# Editing a minibinder against a Uma2 family endonuclease

The target, a Uma2 family endonuclease from Chloroflexota: MASRARTTGGRTPGGPGRRRPEEAAMTTLQTGTKLTYEEYLETPETMVRCEVVDGEVIVAGPSLYHQTISGNINEPVRAFVRRNRLGRVFYAPVDVIVRRDPLRVRQPDLLFVSNERASILGERIEGGPDLVVEIIPTSNTRAEIESRLADYASLNVRECWLVYPQLHAVEVLRLEGGEWHRAYIRGAGESVESAVLPGLELQITEIFEDA

The starting binder: SDEEKKKIFKNEIINSLVAFVKSLAAIVKESDEDSEESKIIKETIKSIKELLVEIILDPHPGDN

Computed backbone of the complex, before any changes:
Amino acid sequence: MASRARTTGGRTPGGPGRRRPEEAAMTTLQTGTKLTYEEYLETPETMVRCEVVDGEVIVAGPSLYHQTISGNINEPVRAFVRRNRLGRVFYAPVDVIVRRDPLRVRQPDLLFVSNERASILGERIEGGPDLVVEIIPTSNTRAEIESRLADYASLNVRECWLVYPQLHAVEVLRLEGGEWHRAYIRGAGESVESAVLPGLELQITEIFEDA
Amino acid sequence: SDEEKKKIFKNEIINSLVAFVKSLAAIVKESDEDSEESKIIKETIKSIKELLVEIILDPHPGDN
Repeated sequence: MASRARTTGGRTPGGPGRRRPEEAAMTTLQTGTKLTYEEYLETPETMVRCEVVDGEVIVAGPSLYHQTISGNINEPVRAFVRRNRLGRVFYAPVDVIVRRDPLRVRQPDLLFVSNERASILGERIEGGPDLVVEIIPTSNTRAEIESRLADYASLNVRECWLVYPQLHAVEVLRLEGGEWHRAYIRGAGESVESAVLPGLELQITEIFEDA
Repeated sequence: SDEEKKKIFKNEIINSLVAFVKSLAAIVKESDEDSEESKIIKETIKSIKELLVEIILDPHPGDN
């Protein structure tokens, strides 16, 4: 699903300091671009994953390995959620608005929103999903991961999966008292289980199959 | 380059530790879970997995 709808804001001629409509409409999302919330809403729809950190755009493209792992998680999670009518599942690119000012937008690799939290679902997601899954490339730093986790904690996300392709392992974190706590790290021969999706069980070998 | 050599060395360490975990897991699978040796090996596996996450997230682990 595209991450934004195009919205044209009016500007009076000669207005001070505002971005002109044609400049906003012509803005291509590139790393380093600085955007307000309203300007972000006016950017063209794209299939390129991008995030915004305190107004600054960060663009990243997935590898085939990443897409394979993402699909291996998305398929069984989506099937489980739909079969049991528990809510909605989305995968990147999908906007989660963390904060409008300064603008922070995350695009988790996969997320689940329960029926209880359905009010956060609009054209974009404004609020905390119940579950977020992040597939961690070897290029990520600790600071980048901690920044993501802080954003998700600020939205009261309940559970986060950190998927490590190099280890064929999954780290499950649960938010308790505003802080992330490791429930476990599991690898081949074990399964991923979720507190927010009781009864879901994913074999870790299947997560990394064909990857 | 020095950065490529550091990346290769880091990957060799990770691959070695992953192989070690697999070996320990095979030993535990063949043993009864009631032995003290099995308990030590399981704790070692857990510690190595935690170390692997730290290595992946910080190519220059802190000197703490």

Every structure and effect described here is a prediction, and none comes from a binding measurement.

## Trial 1: K22F

Binder K22, in the first helix, has no lasting contact with the target. What does phenylalanine do here?

The edit is predicted to impair binding, and the starting design remains the incumbent, the best so far. The variant has no reliable pose, so contacts cannot explain why.

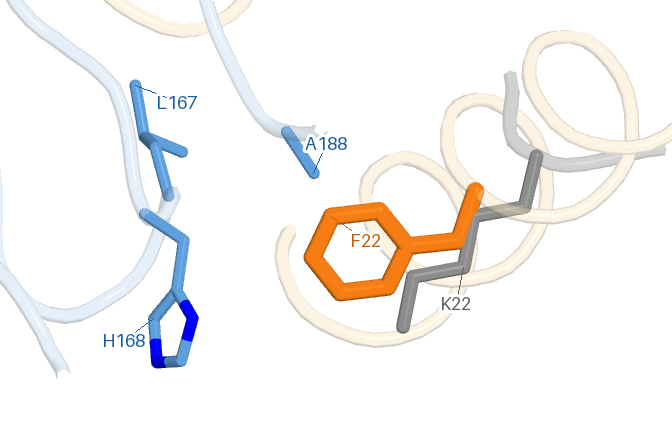
K22F near target L167, H168 and A188, with the old side chain gray, the new one orange and target residues blue. Dashes in these pictures mark polar contacts in a single prediction; the description keeps to bonds found in a majority of the models.

## Trial 2: K49L

In the binder's second helix, K49 rests on target I185 and forms a salt bridge with E190. How does leucine compare?

The variant is a far better predicted binder and becomes the incumbent. L49 lies against target I185 and R186, while binder K22 now reaches target H168 and binder A25 meets target A188. Nonpolar packing on this strand seems to be worth more than the lost salt bridge.

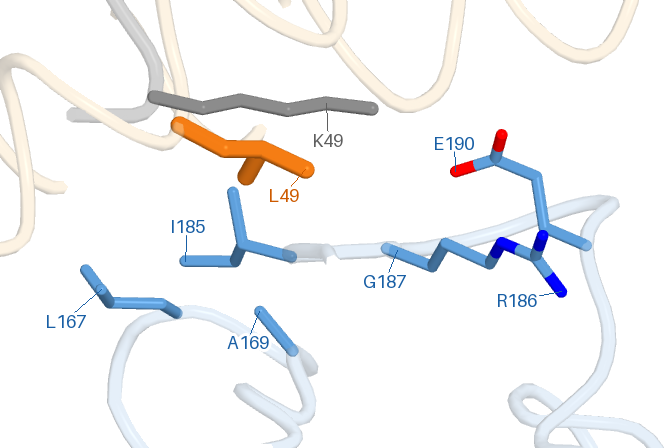
K49L with target L167, A169, I185, R186, G187 and E190.

## Trial 3: I14Q/L49F

Binder I14, in the first helix, touches target Q166, and L49 touches I185 and R186. What follows from a polar group at 14 and a ring at 49?

The pair ranks far lower and is dropped. No dependable pose emerges. The ring may be too bulky, or glutamine may give up useful packing; the two effects cannot be separated.

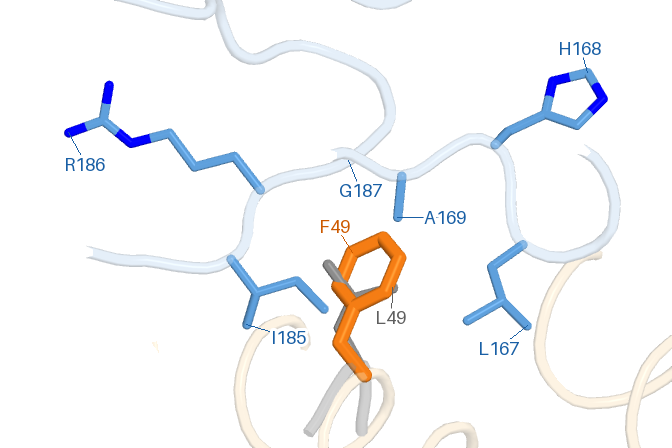
L49F, laid onto the earlier design's pose, with target L167, H168, A169, I185, R186 and G187.

## Trial 4: E33P/I56F

Binder E33 sits in a loop with no regular target contact, while I56, in the second helix, leans on target Y164 and L167. How do proline and phenylalanine fare?

Together they are predicted to improve binding, and both enter the incumbent. P33 stays clear of the target, whereas F56 keeps the old partners and adds I136 and T138. Binder V18 gains target H168, though E50 loses its salt bridge to target R182 and L57 leaves target I145. Broader packing or a stiffer loop could be responsible, since neither edit is tried alone.

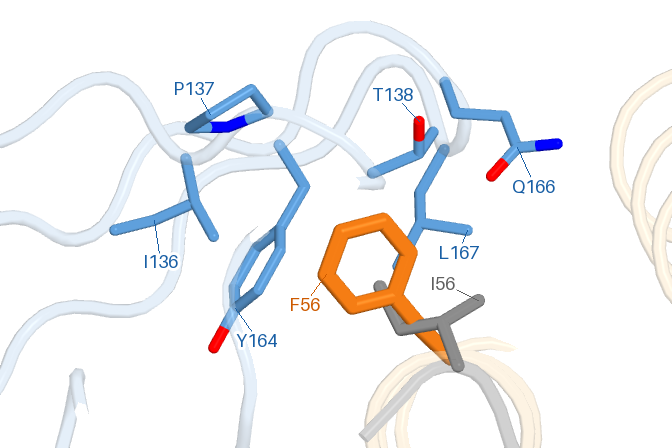
I56F with target I136, P137, T138, Y164, Q166 and L167.

## Trial 5: K22F

In this incumbent, binder K22 lies against target H168. What does phenylalanine do in that setting?

Predicted binding is about the same, so lysine stays. F22 touches target H168 and A188, but binder V18 loses H168, perhaps an even trade. The contrast with trial 1 shows that an edit's effect can depend on the surrounding design.

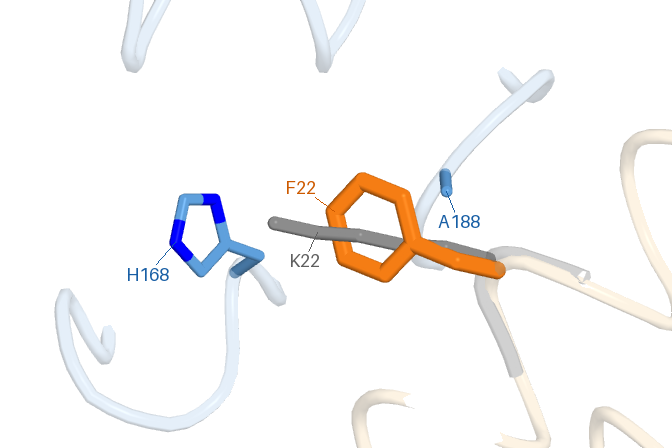
K22F with target H168 and A188.

## Trial 6: I13V/K22F

Binder I13, in the first helix, has no persistent target partner, and K22 touches target H168. What if a smaller residue at 13 accompanies the ring at 22?

The pair ranks level with the incumbent and is not kept. V13 also stays off the target, F22 repeats its trade with V18, and binder E50 regains target R182. Trimming position 13 appears to matter little.

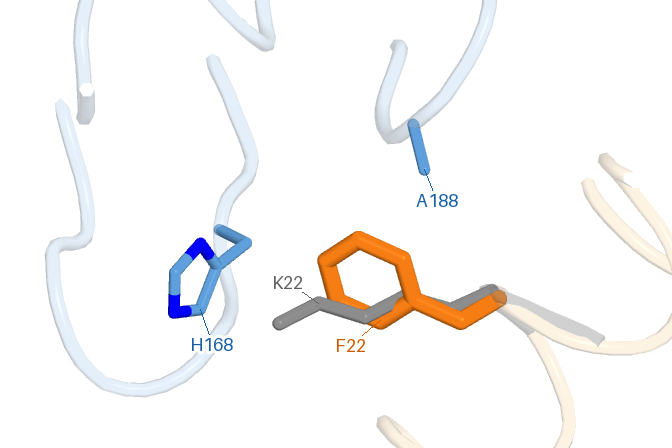
K22F with target H168 and A188.

## Trial 7: L49D/L52F

Binder L49 now covers target I185, R186 and G187, and L52, a helical turn away, meets target L167. What do an acid and a ring make of these sites?

The pair is computed to be strongly unfavorable and is discarded. The model finds no convincing pose. Aspartate would put a charge against nonpolar I185 and near acidic E190, but crowding by F52 is also possible.

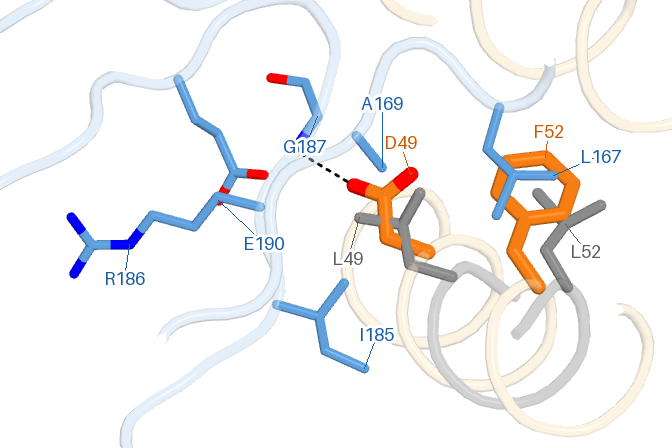
L49D/L52F with target L167, A169, I185, R186, G187 and E190.

## Trial 8: V53E

Binder V53, in the second helix, nestles against target Y164 and I185. How does glutamate behave there?

It is expected to hurt binding, so valine stays. E53 keeps I185 and forms a salt bridge with target R182, but loses Y164 and comes close to target E171. Repulsion between the acids and lost packing probably outweigh the new bridge.

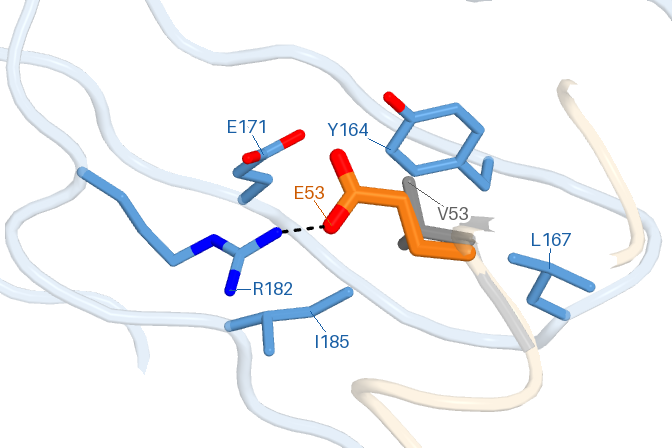
V53E with target Y164, L167, E171, R182 and I185.

## Trial 9: I14Q/V53I

Binder I14 rests on target Q166, and V53 on Y164 and I185. What comes of glutamine at 14 with one more carbon at 53?

This is a much poorer predicted binder, and the incumbent stands. Q14 hydrogen-bonds to target Q166, I53 adds E171 to valine's partners, and binder V18 loses target H168. I14Q also figures in the steep drop of trial 3, which makes it a suspect, though I53 may crowd its site.

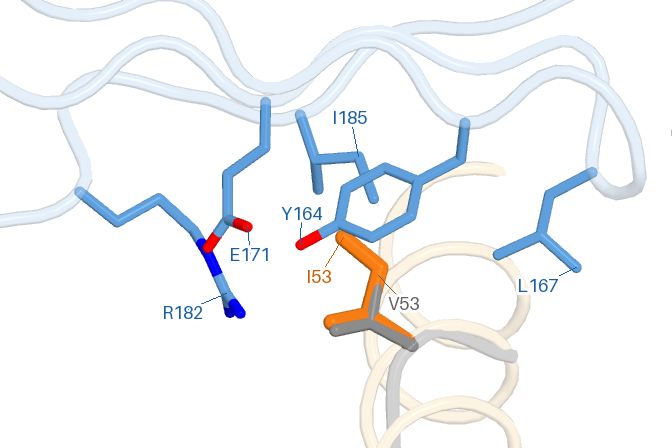
V53I with target Y164, L167, E171, R182 and I185.

## Trial 10: L57D

Binder L57, late in the second helix, lies along target R142, which forms a salt bridge with binder E54. What happens with aspartate at 57?

The edit ranks lower and is set aside. D57 still touches R142 but makes no salt bridge, and the one from E54 disappears. Leucine may suit the arginine's hydrocarbon stem and help hold it toward E54.

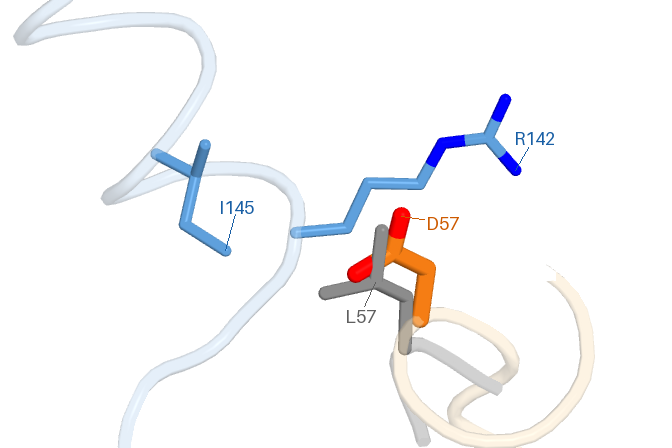
L57D with target R142 and I145.

## Trial 11: L49I

Binder L49 spans target I185, R186 and G187. How does its isomer compare?

Isoleucine is predicted to impair binding, so leucine remains. I49 keeps I185 and R186 but misses G187, while binder E50 regains target R182. Shape seems to count as well as hydrophobicity, with leucine's more distant branch fitting better.

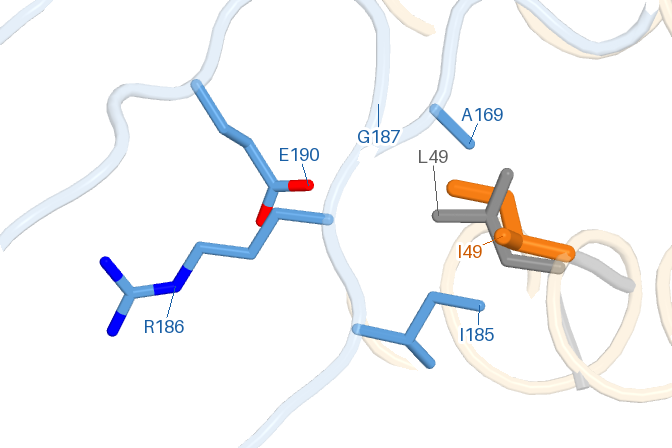
L49I with target A169, I185, R186, G187 and E190.

## Trial 12: P33D/F56Q

Binder P33 makes no lasting target contact, while F56 touches target I136, T138, Y164 and L167. What is the effect of making both polar?

Predicted binding hardly changes, and the incumbent is retained. D33 stays off the target, Q56 keeps only T138, and binder V18 loses target H168. However, binder N15 hydrogen-bonds to target Q166, and binder E50 and L57 recover target R182 and I145. These gains may offset the lost ring.

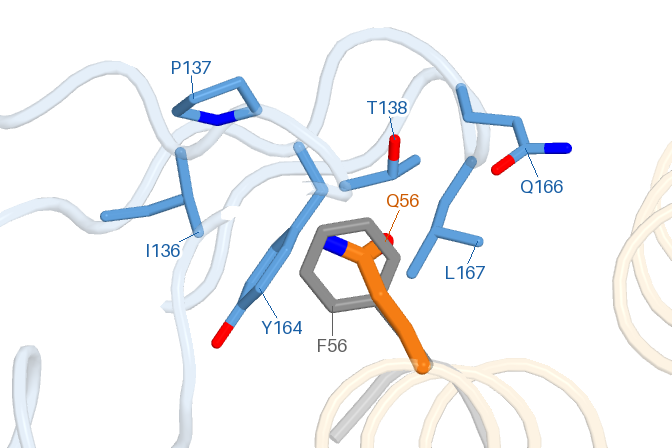
F56Q with target I136, P137, T138, Y164, Q166 and L167.

## Trial 13: N15D/F56W

Binder N15, in the first helix, only grazes target Q166, and F56 sits against I136, T138, Y164 and L167. What do an acid at 15 and a larger ring at 56 bring?

The pair is expected to hurt binding greatly and is not adopted. W56 adds target P137, but D15 has no stable partner, binder N11 loses its hydrogen bond to Q166, and V18 leaves target H168. Either the bulk or the charge could be unsettling the first helix.

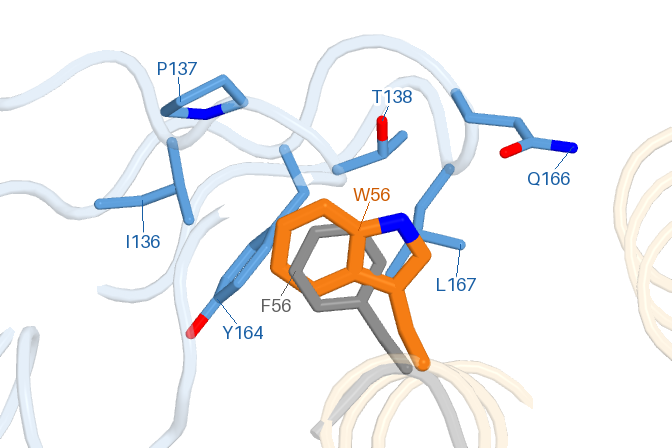
F56W with target I136, P137, T138, Y164, Q166 and L167.

## Trial 14: F9I/F56Q

Binder F9, in the first helix, has no consistent target contact, unlike F56 on target I136, T138, Y164 and L167. What results from replacing both rings?

The variant ranks about even with the incumbent, which stays. I9 also lacks a target partner, and Q56 touches only T138, with the same gains and losses elsewhere as in trial 12. The repeat suggests that a ring at 56 is optional.

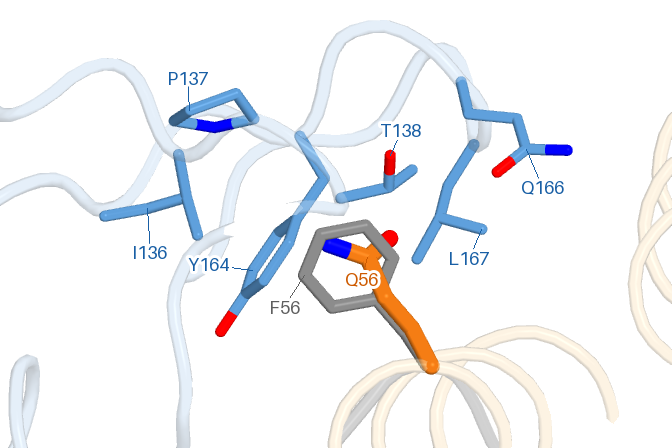
F56Q with target I136, P137, T138, Y164, Q166 and L167.

## Trial 15: K22Q

Binder K22 leans on target H168. What does uncharged glutamine do in its place?

The edit is computed to be roughly neutral and is not carried forward. Q22 merely brushes target H168 and A188, so neither the charge nor close packing seems essential here.

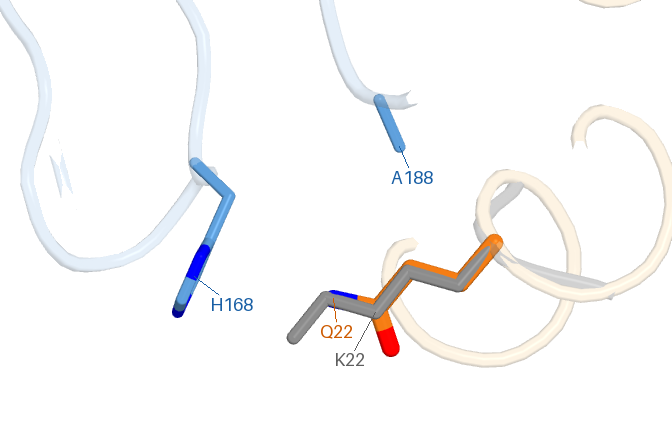
K22Q with target H168 and A188.

## The best design

The design from trial 4, carrying E33P/K49L/I56F, is best overall. It is a far better predicted binder than the start, and its interface is modelled with confidence.

Its sequence: SDEEKKKIFKNEIINSLVAFVKSLAAIVKESDPDSEESKIIKETIKSILELLVEIFLDPHPGDN

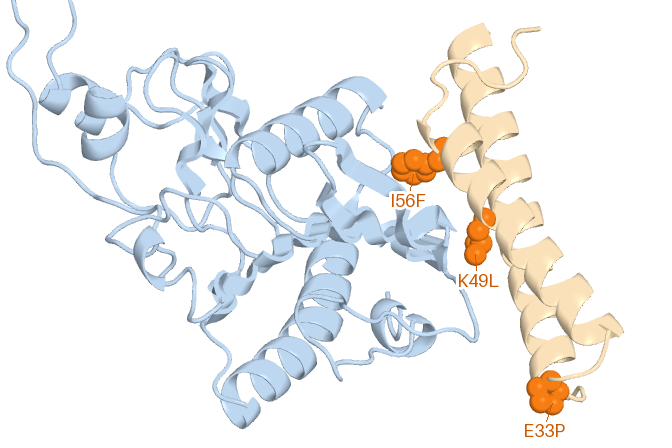
The whole final complex, with the target pale blue, the binder pale orange and side chains that differ from the start as orange spheres.

## What this target wants

The predictions favor a largely nonpolar face on the binder's second helix. Leucine at 49, against target I185, R186 and G187, has the clearest support, ranking above both lysine and isoleucine. Beside it, the favored design has small V53 on target Y164 and I185, L52 on target L167, and L57 with E54 at target R142. Position 56 accepts phenylalanine or, with contacts shifting elsewhere, glutamine.

On the first helix, the predictions favor keeping N11 and I14 at target Q166, with V18 and A25 adding nonpolar contacts. Once the other favored residues are in place, position 22 tolerates lysine, glutamine or phenylalanine.

They disfavor acids at 53 and 57, even with a target arginine nearby. I14Q, N15D, L49F, L49D, L52F, V53I and F56W deserve caution, although each appears only in pairs that rank far lower, so none can be blamed alone.